Substitutions in a minibinder against an Amycolatopsis cupin domain-containing protein

The starting design was a 67-residue minibinder that laid two helices against strands and loops of its target, a cupin domain-containing protein from Amycolatopsis.

Target sequence: MSLVTLSEAPAIDNNNGFVFRPLAVPSRGSTELAIWQLEVAPGAKSERHTVSKEEVFLLRAGSISIEVGDEAHSPAVGDAVILPPETPLLLSNPGDEPAVLTVCTSRGIEGKLNGMVIAPPWAQ

Starting design: QNQLEYYLSQLQYIENQMKRLQEMMKEKKEKGEEADEEEEAMMNMLMVSYQFYQNQADEALKELQKQ

Modelled complex:
């Protein structure tokens, strides 16, 4: 199927102000890529963590702070931030409006810690 | 493809990982150490994933029971 709709995507809420909506992911018909919408509530802040593959964050609405390693970035709407594999990431929305991002990566992205491995469900 | 079996296997895997992580965090707490951000991020990811696959397994079971 070539058309996937956001309106049919399930919302996956991490209960810390981050809501993921899978879009072009393998379970919905992609073969090489995993793409989802991410909504970040005002004031929400992620844990600092790493993932196994490159991610690209495209800001669609609102404002966001994206830390890539030791570099902090505040992209404008329409900009992209590239996260290399195995590089610490921290996302925070210091503003008072929701931030909406499109996130793109390769199929098979995983979080890893001390031999523990988990594939994010919004990328499956 | 058996979707229910897949979801159940993911749930068991996640439960094992959560138990392992909880034990590591408990040992650190007993030494007076706090969980670092990577441990918190992994626990959060495991919890979100568990809820997701639990919901998917419940839906798959309902569909099988309609047959």
């Amino acid at each position: 199927m070539s058309l996937v709709t956001l309106s049919e995507a399930p919302a996956i809420d991490n209960n810390n102000g981050f809501v993921f909506r899978p879009l072009a992911v393998p379970s919905r018909g992609s073969t090489e890529l995993a793409i989802w919408q991410l909504e970040v509530a005002p004031g929400a802040k992620s844990e600092r963590h790493t993932v196994s593959k490159e991610e690209v964050f495209l800001l669609r609405a609102g404002s966001i702070s994206i830390e890539v390693g030791d570099e902090a970035h505040s992209p404008a709407v329409g900009d992209a931030v590239i996260l290399p594999p195995e590089t610490p990431l921290l996302l925070s929305n210091p503003g008072d409006e929701p931030a909406v991002l499109t996130v793109c990566t390769s199929r098979g992205i995983e979080g890893k810690l001390n031999g523990m491995v988990i594939a994010p469900p919004w990328a499956q | 493809q058996n979707q229910l079996e897949y979801y159940l296997s993911q749930l068991q895997y996640i439960e094992n990982q959560m138990k392992r992580l909880q034990e590591m965090m408990k040992e650190k707490k007993e030494k007076g150490e706090e969980a670092d951000e990577e441990e918190e991020a992994m626990m959060n990811m495991l919890m979100v994933s568990y809820q997701f696959y639990q919901n998917q397994a419940d839906e798959a079971l309902k569909e099988l029971q309609k047959q």

The first helix ran along target Asn114 to Ile118, with binder Tyr13 hydrogen-bonded to the backbone of target Val117. The second set Met42, Met45, Leu46 and Phe52 against a largely hydrophobic surface that included target Leu113, Met116, Ile118, Pro121 and Trp122. None of these binders was made or assayed; every structure and outcome is a computed prediction.

1. Glu33Leu + Glu38Ile + Glu40Asp was predicted to bind more loosely than the parent sequence, here the starting design. Ile38 met target Asn114, the shorter Asp40 lost target Glu47, and position 33 stayed out of contact. The binder shifted, gaining a hydrogen bond from Tyr53 to the backbone of target Ala119 but giving up first-helix contacts.

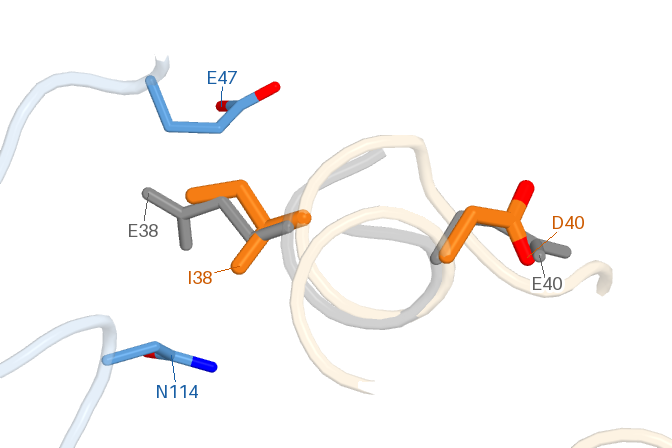
Glu38Ile + Glu40Asp near target Glu47 and Asn114, with the old binder overlaid on the new pose, old side chains gray, new ones orange and target residues blue. These views use one predicted model apiece and draw its polar contacts as dashes; the description keeps to bonds found in a majority of the models.

2. Introducing Tyr13Phe + Asn44His + Met45Trp sharply lowered predicted affinity, and the binder could not be placed reliably. The replaced residues had hydrogen-bonded to the target backbone at Val117 and Asn14 and covered target Ile118, Pro120 and Trp122. Any of the three substitutions could have been responsible.

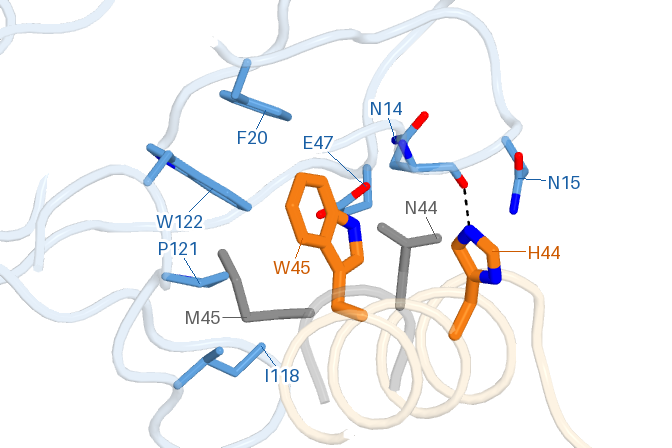
Met45Trp + Asn44His near target Asn14, Ile118, Pro121 and Trp122.

3. There was reason to expect that Glu37Gln + Glu40Tyr left binding about the same. Gln37 exchanged a salt bridge with target Arg48 for a hydrogen bond to its backbone, while Tyr40 only grazed target Glu47, where the glutamate had packed. Neither acid seemed essential, and the parent sequence was retained.

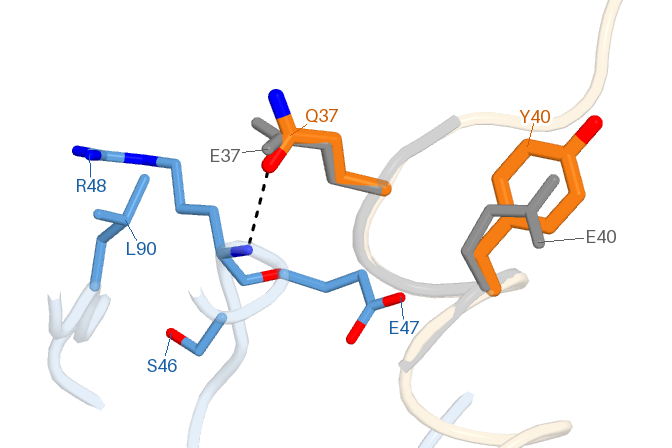
Glu37Gln + Glu40Tyr beside target Glu47 and Arg48.

4. Tyr6Trp + Phe52Trp came out looser than the parent sequence in the prediction. Trp52 kept the contacts with target Ile12 and Pro121 and added Gln124, while Trp6 just reached target Ala119 and Gln124. The binder shifted much as in variant 1, and the extra aromatic surface apparently brought no net benefit.

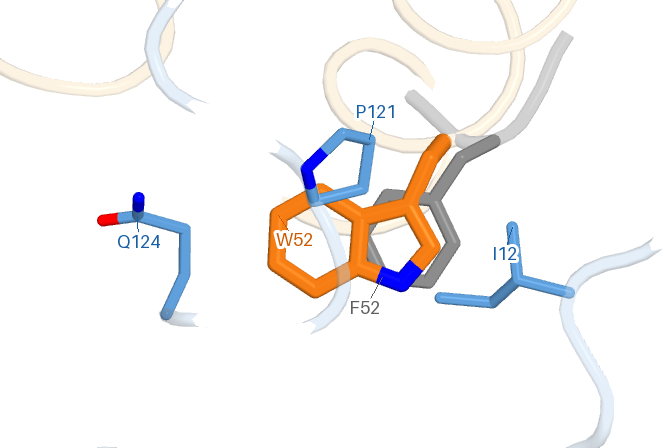
Phe52Trp with target Ile12, Pro121 and Gln124.

5. Putting Tyr13Asn + Met42Gln + Met45Gln into the binder greatly reduced its computed affinity and left no trustworthy complex. The methionines had covered target Leu113, Met116, Ile118 and Trp122 between them. Glutamine has a similar reach, but its amide was probably costly to bury on such a nonpolar surface.

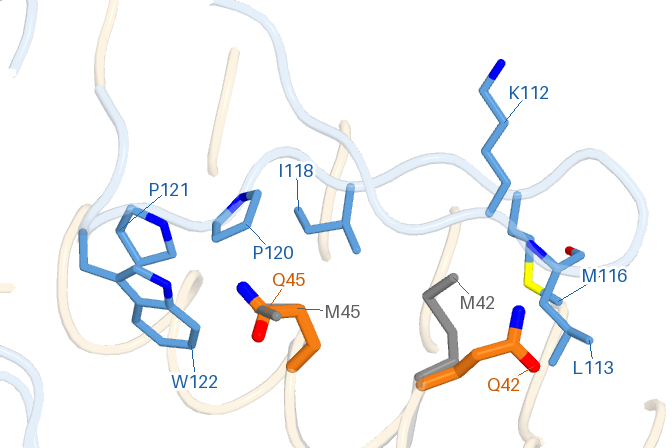
Met42Gln + Met45Gln overlaid on the earlier pose, near target Leu113, Met116, Ile118 and Trp122.

6. Tyr13His + Ala41Tyr + Tyr53Phe was expected to make binding much weaker. His13 kept the hydrogen bond to target Val117 but lost the packing, and Phe53 settled against target Gln124. Where alanine had met target Glu47 and His49, Tyr41 met target Asn16, Glu47 and Leu113. Its bulk may have driven the accompanying shift in pose.

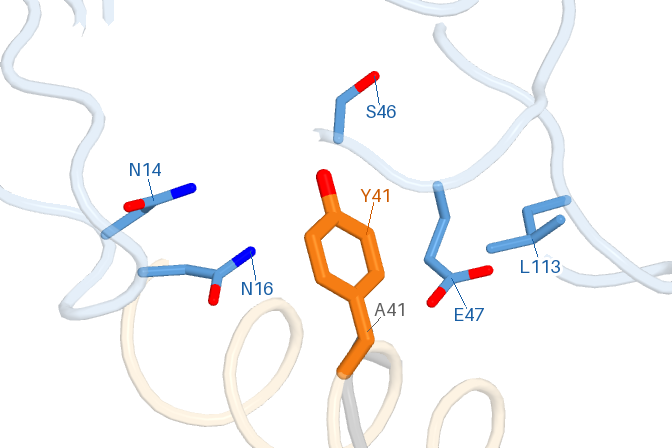
Ala41Tyr near target Asn16, Glu47 and Leu113, with the old binder overlaid on the new pose.

7. Tyr6Trp + Glu38Ile + Ser49Ala was predicted to bind more tightly, and became the parent sequence. Two formerly marginal positions engaged, Trp6 with target Ala119 and Gln124, and Ile38 with target Leu113 and Asn114. Ala49 kept serine's place against target Ile118 and Pro121. Trp6, Ile38 and a similar shift in pose had each appeared in less favored variants, so removing a hydroxyl from this nonpolar contact plausibly helped, although the combination could equally have mattered.

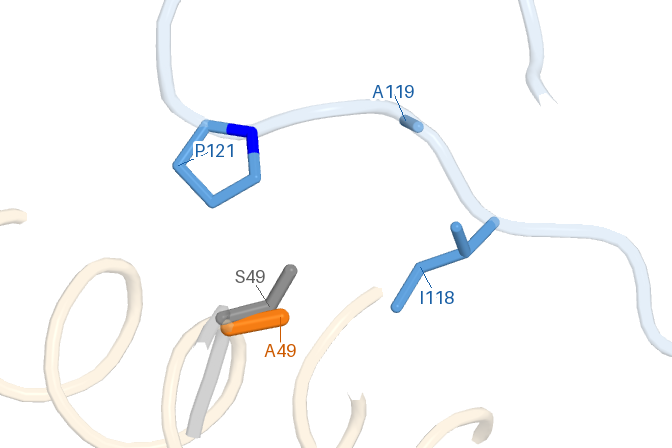
Ser49Ala against target Ile118, Ala119 and Pro121.

8. Introducing Tyr13Arg + Met42Trp + Tyr53Leu cut predicted affinity severely, leaving the binding mode uncertain. The tyrosines had hydrogen-bonded to the target backbone at Val117 and Ala119, which a leucine side chain cannot do. Tryptophan may also have been too bulky for methionine's place among target Leu113, Asn114 and Met116.

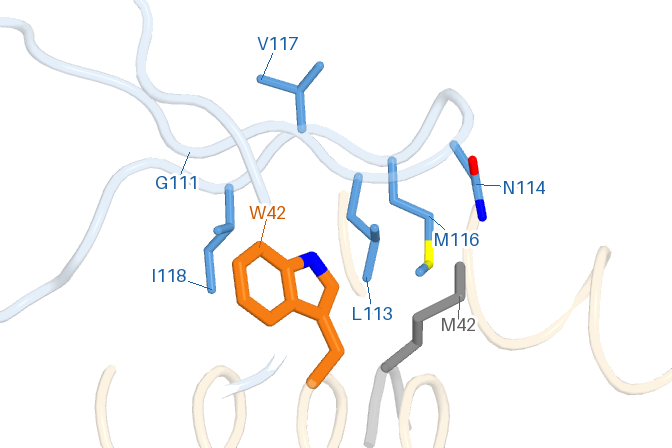
Met42Trp among target Leu113, Asn114 and Met116.

9. There was reason to expect that Met45Glu + Leu46Glu + Phe52Lys made binding far weaker. No dependable pose emerged. The original side chains had covered target Ile12, Met116, Ile118, Pro121 and Trp122, and stripping water from charged groups to bury them there was the likely penalty.

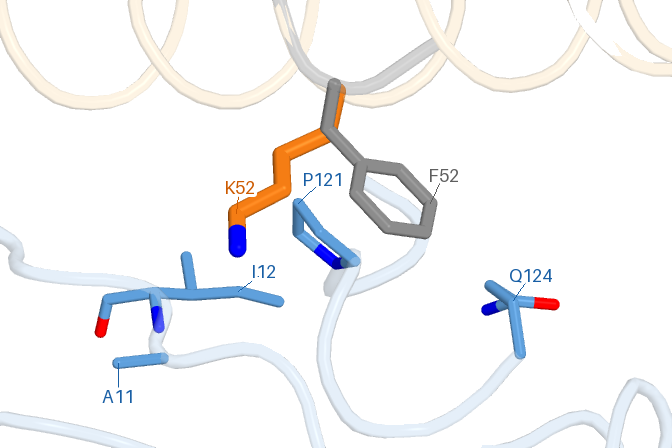
Phe52Lys overlaid on the earlier pose, near target Ile12, Pro121 and Gln124.

10. Glu37Arg + Glu39Leu + Ala41Ser was modelled as tighter than the parent sequence, and all three were carried forward. Arg37 formed a salt bridge with target Glu47, replacing a glancing encounter between like charges, and Ser41 added a hydrogen bond to the same residue while keeping alanine's packing. Position 39 made no lasting contact before or after, so complementing that acid was the likeliest explanation.

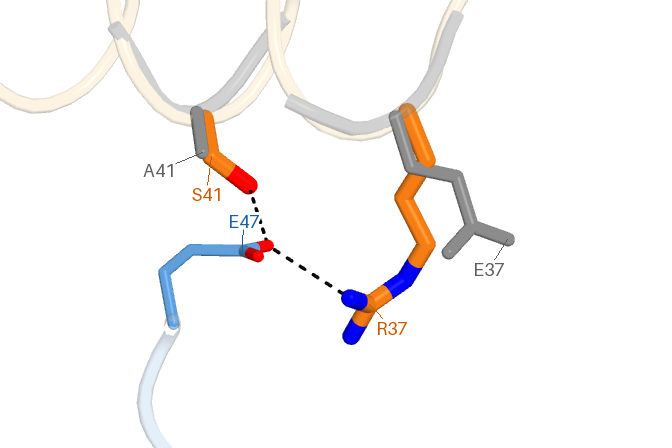
Ala41Ser + Glu37Arg beside target Glu47.

11. Introducing Tyr13Phe + Ile38Val lowered the computed affinity. Phe13 still lay against target Val117 but could not hydrogen-bond to its backbone, a role binder Gln17 took up. The smaller Val38 only brushed target Leu113 and Asn114, and Trp6 lost target Ala119. The effects of the two substitutions could not be separated.

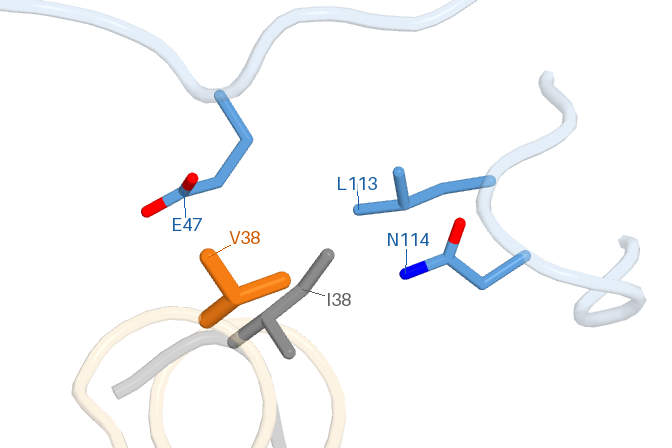
Ile38Val near target Glu47, Leu113 and Asn114.

12. Gln10Leu + Phe52Tyr was expected to weaken binding greatly, and gave no convincing complex. Gln10 had scarcely reached target Ala119, whereas Phe52 had rested on target Ile12 and Pro121. A hydroxyl may have been unwelcome there, though an effect of Leu10 could not be excluded.

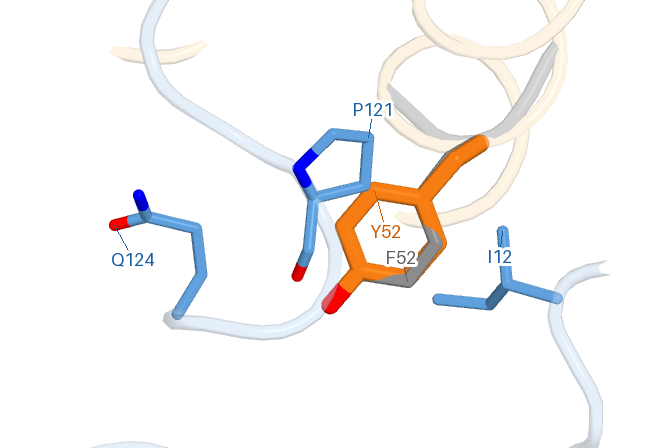
Phe52Tyr overlaid on the earlier pose, beside target Ile12, Pro121 and Gln124.

13. Met42His + Phe52Trp was predicted to be far looser than the parent sequence, with no reliable placement. It put a polar ring where methionine had fitted against target Leu113, Asn114 and Met116, and a larger ring where phenylalanine had met target Ile12 and Pro121. Either might have spoiled the fit.

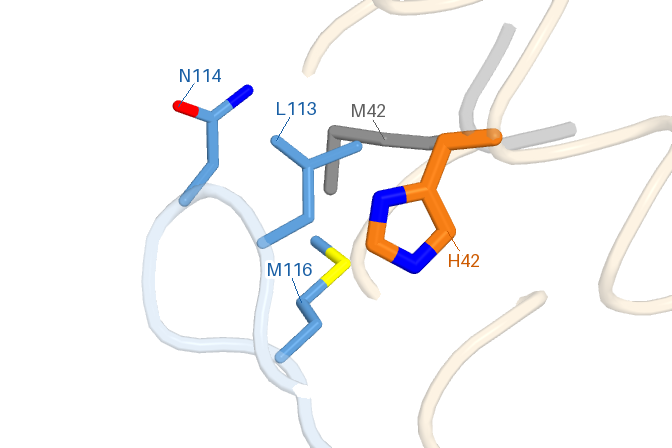
Met42His with target Leu113, Asn114 and Met116.

14. Putting Arg37Asn + Met45Leu + Leu46Met into the binder reduced its predicted affinity. Asn37 gave up the salt bridge to target Glu47, and Leu45 kept target Ile118 and Trp122 but lost Pro121. Met46 reached target Ile118 as well as Met116, apparently too little to compensate.

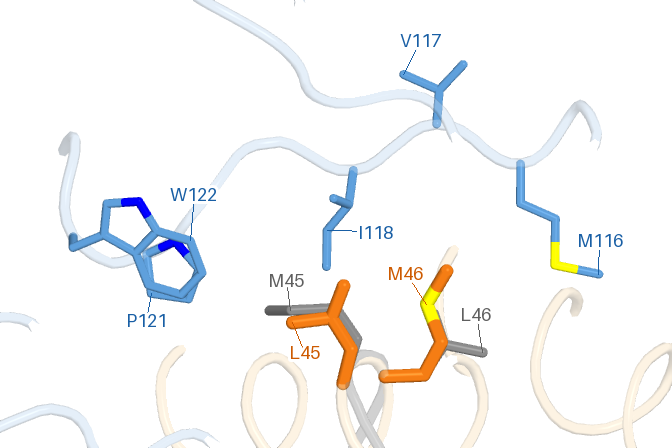
Met45Leu + Leu46Met near target Met116, Ile118, Pro121 and Trp122.

15. There was reason to expect that Arg37Tyr + Asn44Trp + Met45Val made binding much weaker. The pose was left in doubt. The old residues had supplied the salt bridge to target Glu47, the backbone hydrogen bond to target Asn14, and cover for target Ile118, Pro121 and Trp122. A short, branched valine probably could not span that patch, but all three substitutions were suspects.

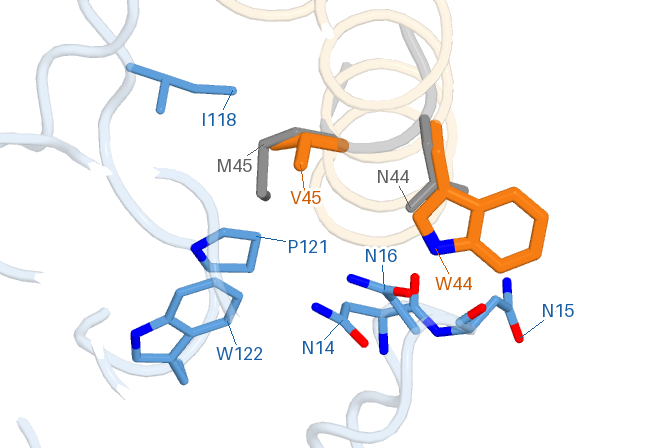
Met45Val + Asn44Trp overlaid on the earlier pose, near target Asn14, Ile118, Pro121 and Trp122.

16. Tyr13Ser + Tyr50His came out tighter in the prediction and became the parent sequence. Ser13 all but let go of target Val117, whose backbone bonded to binder Gln17 instead, and position 50 remained without a steady contact. Met45 gained target Met116 and Leu46 gained target Ile118, while Ile38 lost its packing. A smaller residue at 13 may have let the hydrophobic face settle, but variant 11 shared the Gln17 and Leu46 gains, so the contacts explained this only partly.

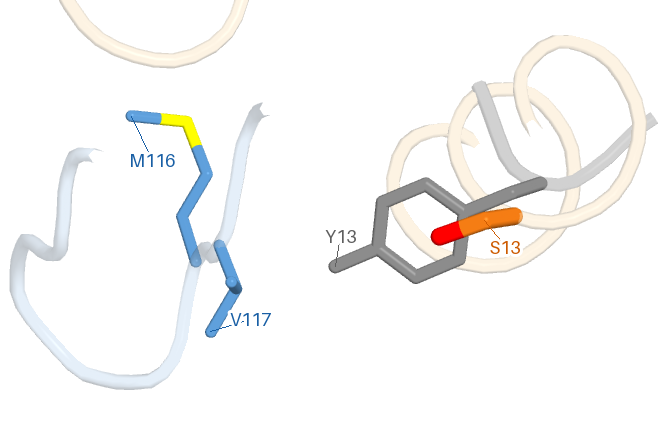
Tyr13Ser beside target Met116 and Val117.

17. Introducing Ser13Val + Met42Phe lowered computed affinity steeply, and no credible pose was found. Ser13 had only skimmed target Val117, while Met42 had nestled among target Leu113, Asn114 and Met116. Replacing that flexible chain with a rigid ring seemed the likelier cause.

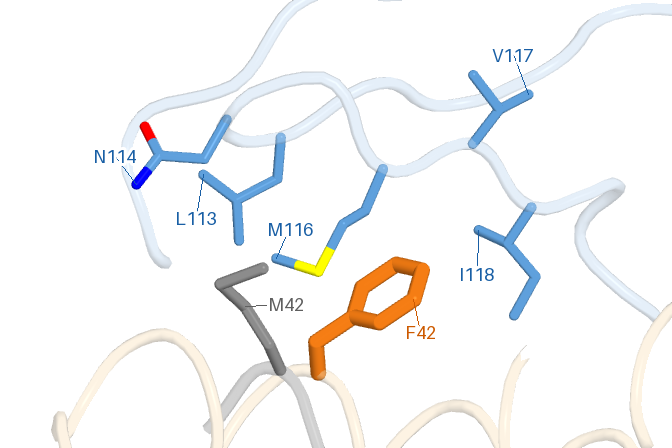
Met42Phe among target Leu113, Asn114, Met116 and Ile118.

The best design overall was variant 16, which had a confidently modelled interface and was predicted to bind far better than the start. It carried Tyr6Trp + Tyr13Ser + Glu37Arg + Glu38Ile + Glu39Leu + Ala41Ser + Ser49Ala + Tyr50His.

Final sequence: QNQLEWYLSQLQSIENQMKRLQEMMKEKKEKGEEADRILESMMNMLMVAHQFYQNQADEALKELQKQ

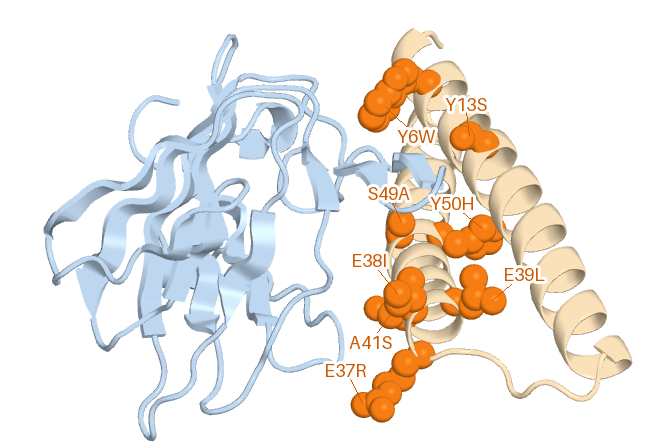
The whole final complex, with the target pale blue, the binder pale orange and side chains that differ from the start as orange spheres.

The predictions favored a hydrophobic face on the binder's second helix: flexible methionines at 42 and 45 and leucine at 46 over target Leu113, Met116, Ile118 and Trp122, with a small alanine at 49 and phenylalanine at 52 against target Pro121. Around that face they favored hydrogen bonds from binder Gln17, Asn44 and Tyr53 to the target backbone at Val117, Asn14 and Ala119, respectively. A tryptophan at 6 over target Ala119 and Gln124 accompanied one gain, and a positive charge at 37 with a small hydroxyl at 41, facing target Glu47, accompanied another, although of that pair only Ser41 remained among the final contacts. Position 13 did not need its tyrosine. The things to avoid, by these predictions, were charged or polar groups in the hydrophobic face, rings at 41, 42 or 44, replacements for Met45, and rings larger than phenylalanine at 52. Because every substitution came in combination, each of these preferences remained an inference.